Interviewer: What does the starting design look like, and how does it sit on its target, a ferroxidase from Agaricomycetes?

The target is: MMATPPSMVKESDISMERYHQLSDATMDTLLESLENLIDSLGNSDYEVEYSSGVLTLSLGGKGTYVVNKQPPNKQIWLSSPFSPISGPKRYDYVEKQDGWYYARDGRSIENLLDEELSSVLQQEVKLGTEAISSKVA

The starting minibinder is: MSILEKIVEIIKKIMEKAKTVEELLDLSQVYLHKLIILARELGKNEQLEDIIKELDEKYEKIANR

In silico complex, binder last:
């Protein structure tokens, strides 16, 4: 079949209410998982903060991740300190995949974060945002 | 003028220029994330919240035109 990866092009048509439900569940799950991860590592230079729809994960001298809700486009944006591109990646919710995907590389935000953090922290990291619709209250 | 204040000024100029939501997002995205990082490092969360509110209000004004 002539299947292109389903996540190559996506425009979200979910309601604003559903967007907030999905994005809030995602941000809350990220915060909980990252807090637990940082607590287990015991490095006082590492810090996670979440307020006003903006999550920052500081890894001290290694740099800072920014993850934030962008309601106007119904997106979640990510800046990684290890990314070579200028500016954030913009992730769209993809209903079939039940996750947040960046159309240009076809990767979910979770896959990218799990892989990068596992490499940087030299341990397996699973942040647990897969199948995010099941975590909507 | 501090680096933080320079970034805020750039974002405010973008808010004045942008005519569509997509234009506002495209022009501001890099500066917003630079501001977030810097404000968190400097403990300027109140200033960050203010600019986020301004951006959200501008988004709504453009969307409701």
């Amino acid at each position: 079949m002539m299947a292109t990866p389903p996540s190559m092009v996506k425009e979200s048509d979910i309601s604003m209410e559903r967007y907030h439900q999905l994005s809030d569940a995602t941000m809350d799950t990220l915060l909980e998982s990252l807090e637990n991860l940082i607590d287990s590592l015991g490095n006082s230079d590492y810090e996670v903060e979440y307020s006003s729809g903006v999550l920052t994960l500081s890894l001290g001298g290694k740099g800072t991740y920014v993850v934030n809700k962008q309601p106007p486009n119904k997106q979640i944006w990510l800046s990684s300190p290890f990314s070579p591109i200028s500016g954030p990646k913009r992730y769209d919710y993809v209903e079939k995949q039940d996750g947040w995907y960046y159309a240009r590389d076809g990767r979910s935000i979770e896959n990218l974060l799990d892989e990068e953090l596992s490499s940087v922290l030299q341990q397996e990291v699973k942040l647990g945002t897969e199948a995010i619709s099941s975590k909507v209250a | 003028m501090s680096i933080l204040e320079k970034i805020v000024e750039i974002i405010k100029k973008i808010m004045e220029k942008a005519k569509t939501v997509e234009e506002l997002l495209d022009l501001s995205q890099v500066y917003l994330h630079k501001l977030i990082i810097l404000a968190r490092e400097l403990g300027k969360n109140e200033q960050l919240e203010d600019i986020i509110k301004e951006l959200d209000e501008k988004y709504e004004k453009i969307a409701n035109r």

Designer: Its second helix lies across the target's strands. At one end, binder residues E22, L25, D26 and Q29 meet the target patch formed by N73, W77, P88 and R90. Binder H33, I36 and I37 cover the area around target V66, and binder R40 reaches target E49. The third helix adds N45 and Y59. All structures and binding effects here are computed estimates that experiments would have to confirm.

Interviewer: What happens with E22D in the binder?

Designer: It underperforms badly in silico. E22 hydrogen-bonds to target N73 and forms a salt bridge with target R90. Aspartate keeps the charge but is one carbon shorter, so it may fall short of those partners. The variant has no reliable placement on the target.

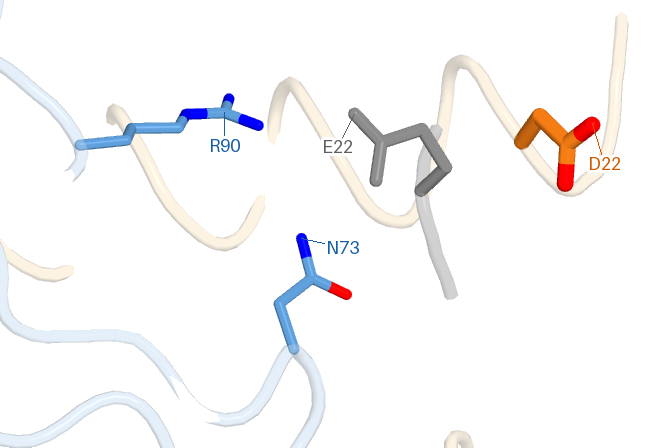
E22D overlaid on the earlier pose near target N73 and R90, with the old side chain gray, the new one orange and target residues blue. Each close-up shows one of several predicted models, with close polar atoms joined by dashes; the text goes by what most predictions agree on, which may be fewer bonds.

Interviewer: And Q29V?

Designer: That is a large predicted loss. Q29 rests against target W77 and P88 while hydrogen-bonding to target R90. Valine has neither the reach nor the amide for that combination, and the binding mode becomes uncertain.

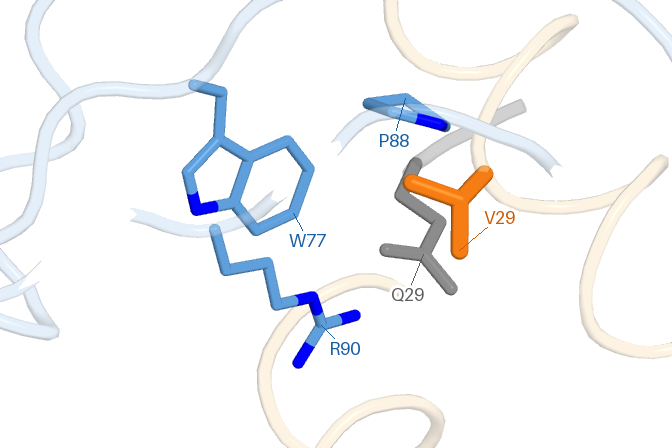
Q29V beside target W77, P88 and R90.

Interviewer: How about Q29W?

Designer: It is expected to reduce affinity sharply. Tryptophan offers plenty of surface for target W77 and P88, but it is bulky and cannot accept a hydrogen bond from target R90 as glutamine does. No dependable pose emerges, so either drawback could be responsible.

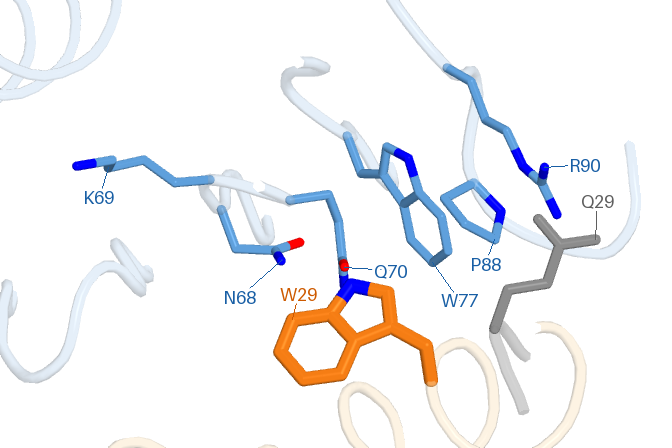
Q29W overlaid on the earlier pose, with target residues including W77, P88 and R90.

Interviewer: What does L25K do?

Designer: It comes out far behind in the prediction. L25 lies against target N73 and W77. Lysine would bring a positive charge close to target R90, which may explain why the binder no longer settles into a clear position.

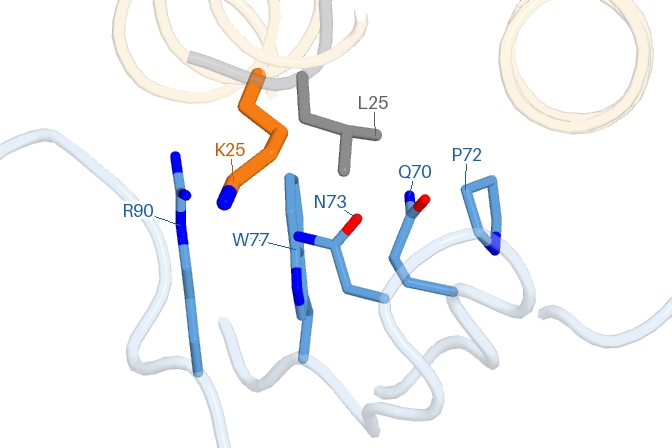
L25K among target residues including N73, W77 and R90.

Interviewer: And L25W?

Designer: This is predicted to diminish binding greatly, with the docking left in doubt. Tryptophan is uncharged, so repulsion cannot be the explanation here. Its rings may be too large for the space leucine occupies beside target N73 and W77.

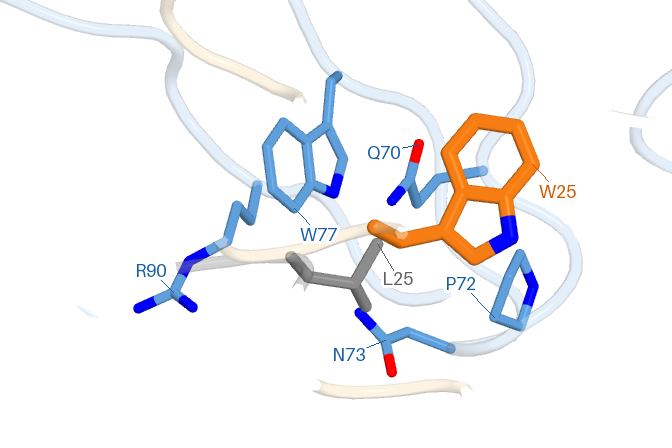
L25W with target N73, W77, R90 and their neighbours.

Interviewer: What about L25R?

Designer: It underperforms by a wide margin in silico. Arginine can stack on aromatic rings such as target W77, but no trustworthy arrangement replaces leucine's contacts. Like lysine it is long and positive, and the shared lesson with tryptophan seems to be limited room.

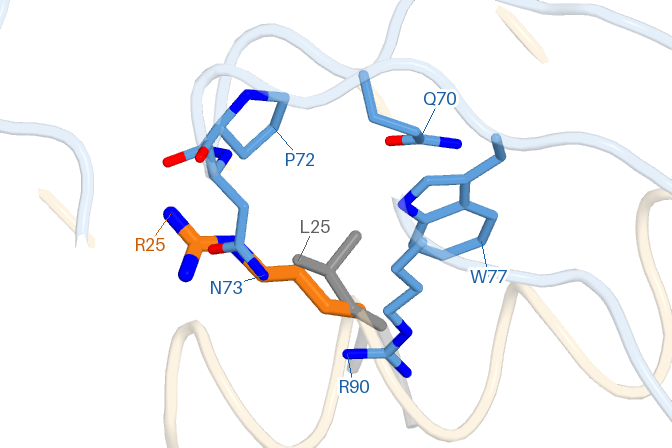
L25R overlaid on the earlier pose near target N73, W77 and R90.

Interviewer: How does V30A fare?

Designer: The predicted loss is large, and the pose becomes unreliable. V30 only grazes the target loop of S86, G87 and P88. Alanine might leave a gap there, but such light contacts do not explain the size of the effect.

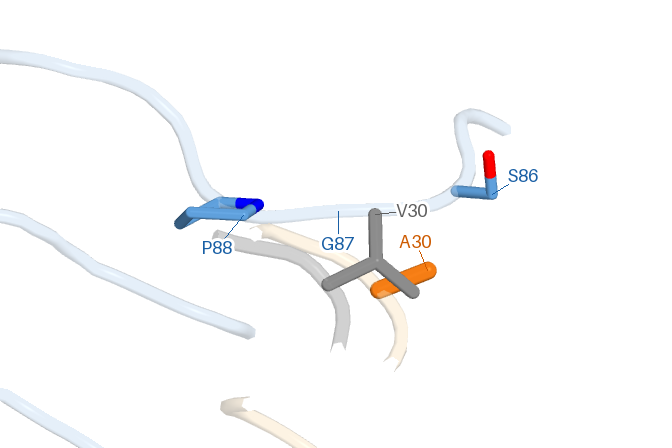
V30A next to target S86, G87 and P88.

Interviewer: And Q29I?

Designer: Affinity is expected to drop steeply, again without a clear binding mode. Isoleucine could in principle cover target W77 and P88, but it offers nothing to target R90. Valine, tryptophan and isoleucine all lack glutamine's amide, which suggests that its hydrogen bond matters.

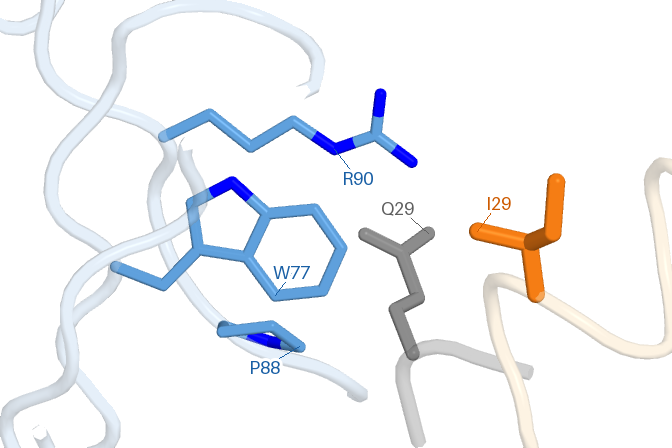
Q29I overlaid on the earlier pose by target W77, P88 and R90.

Interviewer: What does L25T do?

Designer: It comes out far ahead in the prediction and becomes the best design so far. Where leucine only touched target N73, threonine hydrogen-bonds to it, keeps the contact with target W77 and also nestles against target R90. A small side chain with a hydroxyl appears to suit this partly polar spot. The gain comes even though binder E22 loses its hydrogen bond and salt bridge.

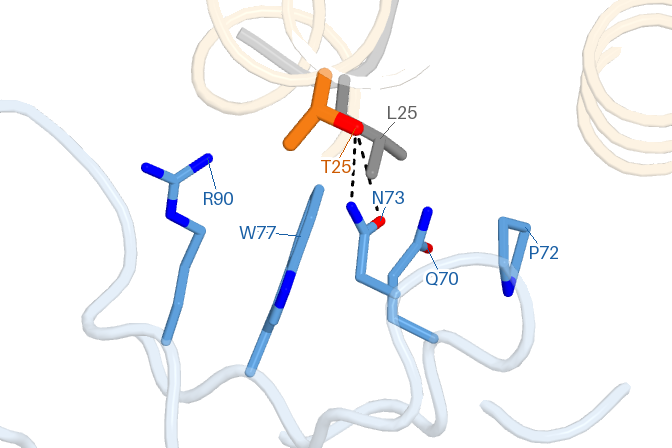
L25T with target residues including N73, W77 and R90.

Interviewer: With T25 carried forward, what about H33F?

Designer: It is predicted to diminish binding severely. H33 sits against target V66, W77, S79 and P88, and hydrogen-bonds to target N68 and S79. Phenylalanine supplies a ring without the nitrogens for those bonds, and its placement is unresolved.

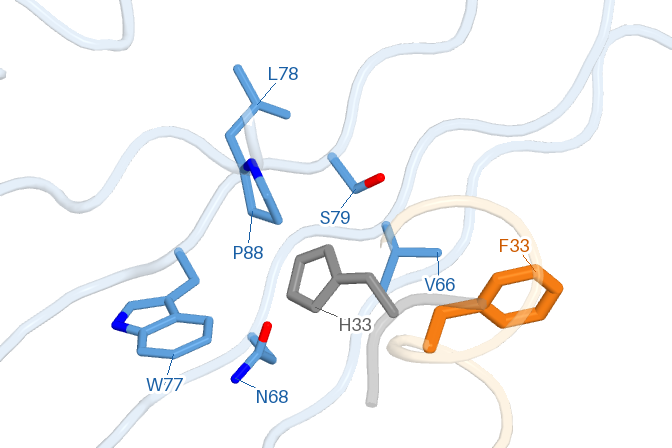
H33F amid target V66, N68, W77, L78, S79 and P88.

Interviewer: How about I52T, in the binder's third helix?

Designer: It falls well behind the best design so far in the prediction. I52 just brushes target V54, and threonine makes no lasting contact with the target. That small change hardly explains the result. Isoleucine may help hold the binder's helices together, but that is an inference.

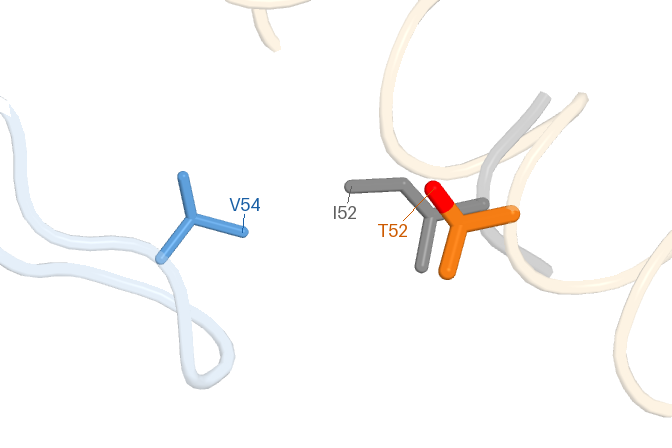
I52T near target V54.

Interviewer: And R40E?

Designer: That gives a major predicted loss, with no credible pose. R40 lies along target E49 and T56, forms a salt bridge with that E49, and hydrogen-bonds to target S51, T56 and the backbone of V54. Glutamate cannot donate those bonds and would put negative charge beside an acidic residue, probably undoing the whole network.

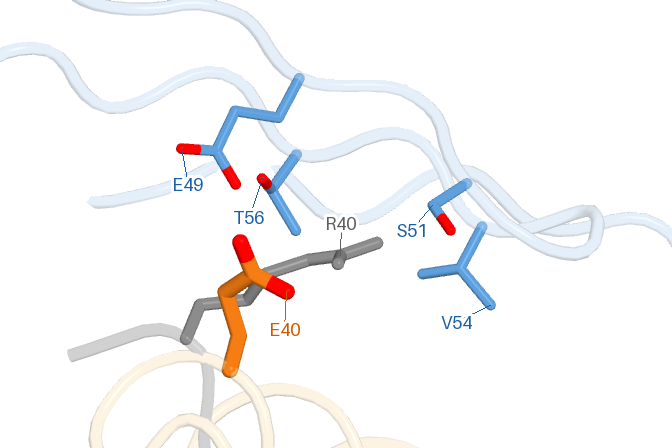
R40E facing target E49, S51, V54 and T56.

Interviewer: What happens with Y59V?

Designer: It strongly underperforms in silico. In the best design so far, Y59 leans on target P72 and hydrogen-bonds to target Q70. Aromatic rings pair well with proline, and valine has neither the ring nor the hydroxyl. The complex is too uncertain to tell which matters more.

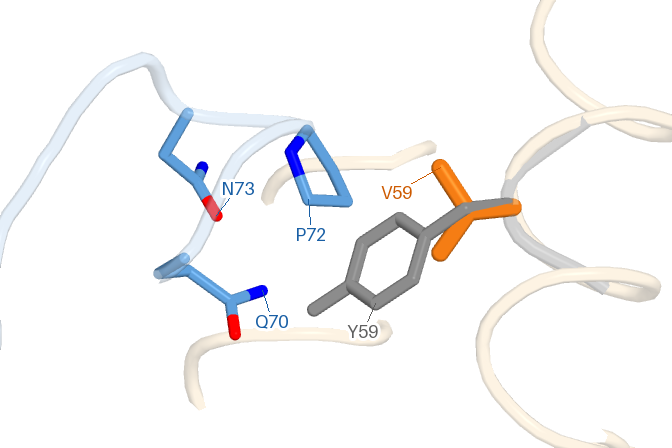
Y59V overlaid on the earlier pose near target Q70, P72 and N73.

Interviewer: What about V30L?

Designer: It is expected to reduce affinity, though less drastically than the other losses. Leucine presses against target G87, where valine only skimmed the loop, so closer contact is no guarantee of improvement. Since alanine also lost, on the starting design, valine's size or shape may fit best, but the contacts do not show why.

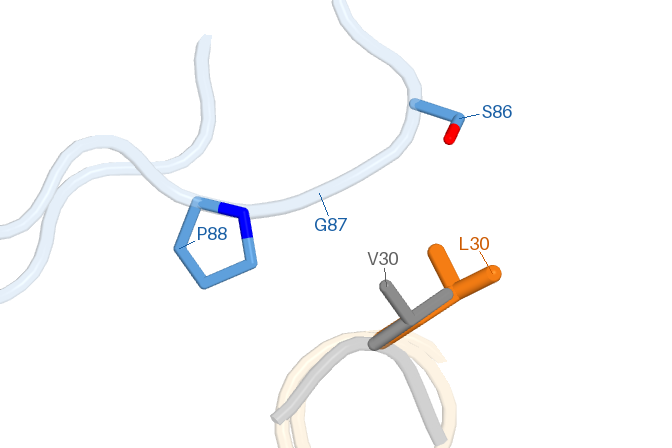
V30L beside target S86, G87 and P88.

Interviewer: And A63R?

Designer: It is a clear predicted gain and becomes the best design so far. Alanine has no persistent contact with the target, whereas arginine reaches out to hydrogen-bond with the backbone of target P72. That may secure the end of the third helix. Binder H33 also picks up contact with target L78, which could contribute.

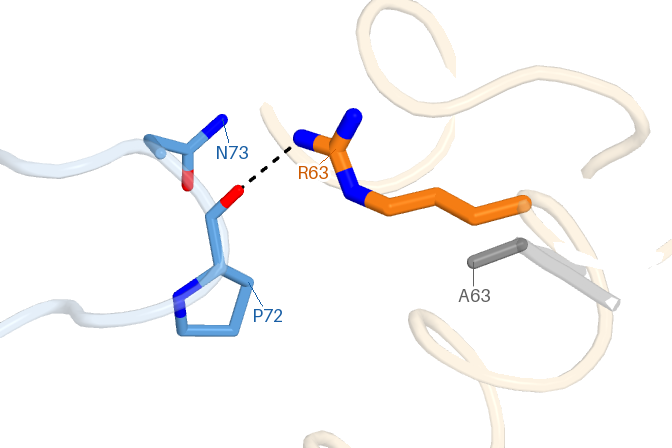
A63R with target P72 and N73.

Interviewer: With R63 in place, what does T25L do?

Designer: Restoring leucine is predicted to diminish binding markedly, and the pose loses its definition. Leucine cannot make threonine's hydrogen bond to target N73, and it may fit less well between target W77 and R90. Evidently R63 does not make up for losing T25.

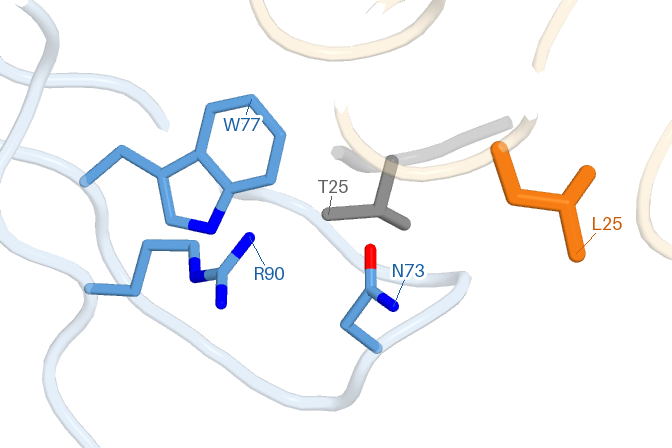
T25L overlaid on the earlier pose near target N73, W77 and R90.

Interviewer: How does H33F fare in the design carrying T25 and R63?

Designer: It again comes out far behind in the prediction, but this time the contacts are readable. Phenylalanine still lies against target V66, W77, S79 and P88, while the hydrogen bonds to target N68 and S79 and the contact with L78 disappear. Elsewhere, binder V30 loses its contact with target G87, and binder Y59 gains a hydrogen bond to target Q70. Both H33F results suggest that a ring alone cannot replace histidine's polar bonds.

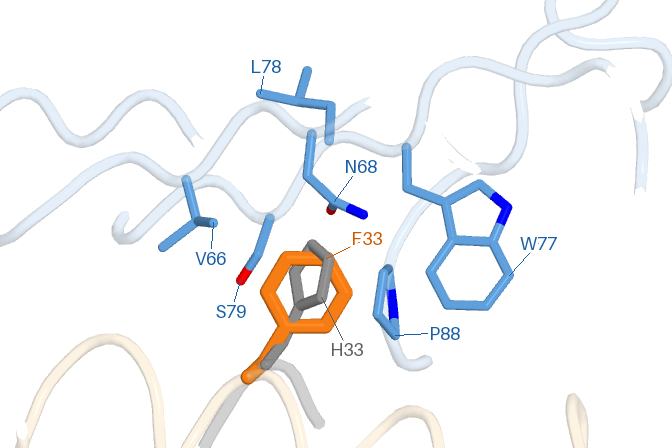
H33F surrounded by target V66, N68, W77, L78, S79 and P88.

Interviewer: Which design is best overall?

Designer: The one carrying L25T+A63R, which far outperforms the start in silico and has a confidently predicted interface.

Its sequence is: MSILEKIVEIIKKIMEKAKTVEELTDLSQVYLHKLIILARELGKNEQLEDIIKELDEKYEKIRNR

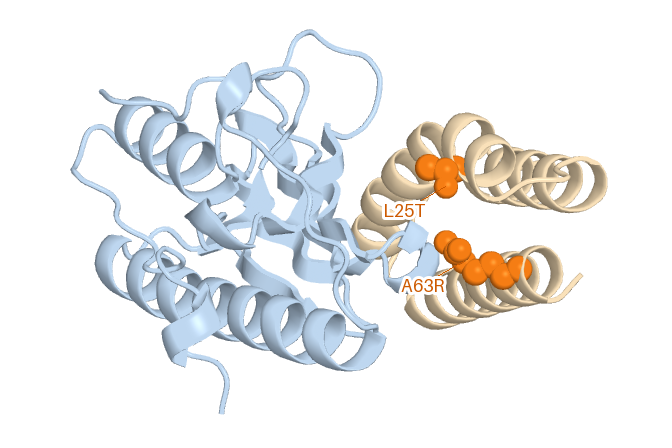
The whole final complex, with the target pale blue, the binder pale orange and the side chains that differ from the start as orange spheres.

Interviewer: So what does this target want from a binder?

Designer: The predictions favor side chains that combine close packing with well-placed hydrogen bonds. On the binder's second helix, that means a small hydroxyl-bearing threonine at 25 for target N73, glutamine at 29 for target W77 and R90, histidine at 33 for target N68 and S79, and arginine at 40 for the area around target E49. Binder D26 pairs with target R90, and I36 and I37 cover target V66, though none of those was varied.

On the third helix, the predictions favor tyrosine at 59 against target P72 and arginine at 63 reaching that proline's backbone. Binder N45 bonds to target E49, the binder's own E49 bonds to target S52, and binder D56 touches target P72, all untested by substitution.

They disfavor large or positive side chains at 25, hydrophobic replacements at 29 and 33, a negative charge at 40, and shortening the side chain at 22 or 59. They also favor keeping V30 and I52, whose modest contacts understate how much the modelled binding suffers when they change.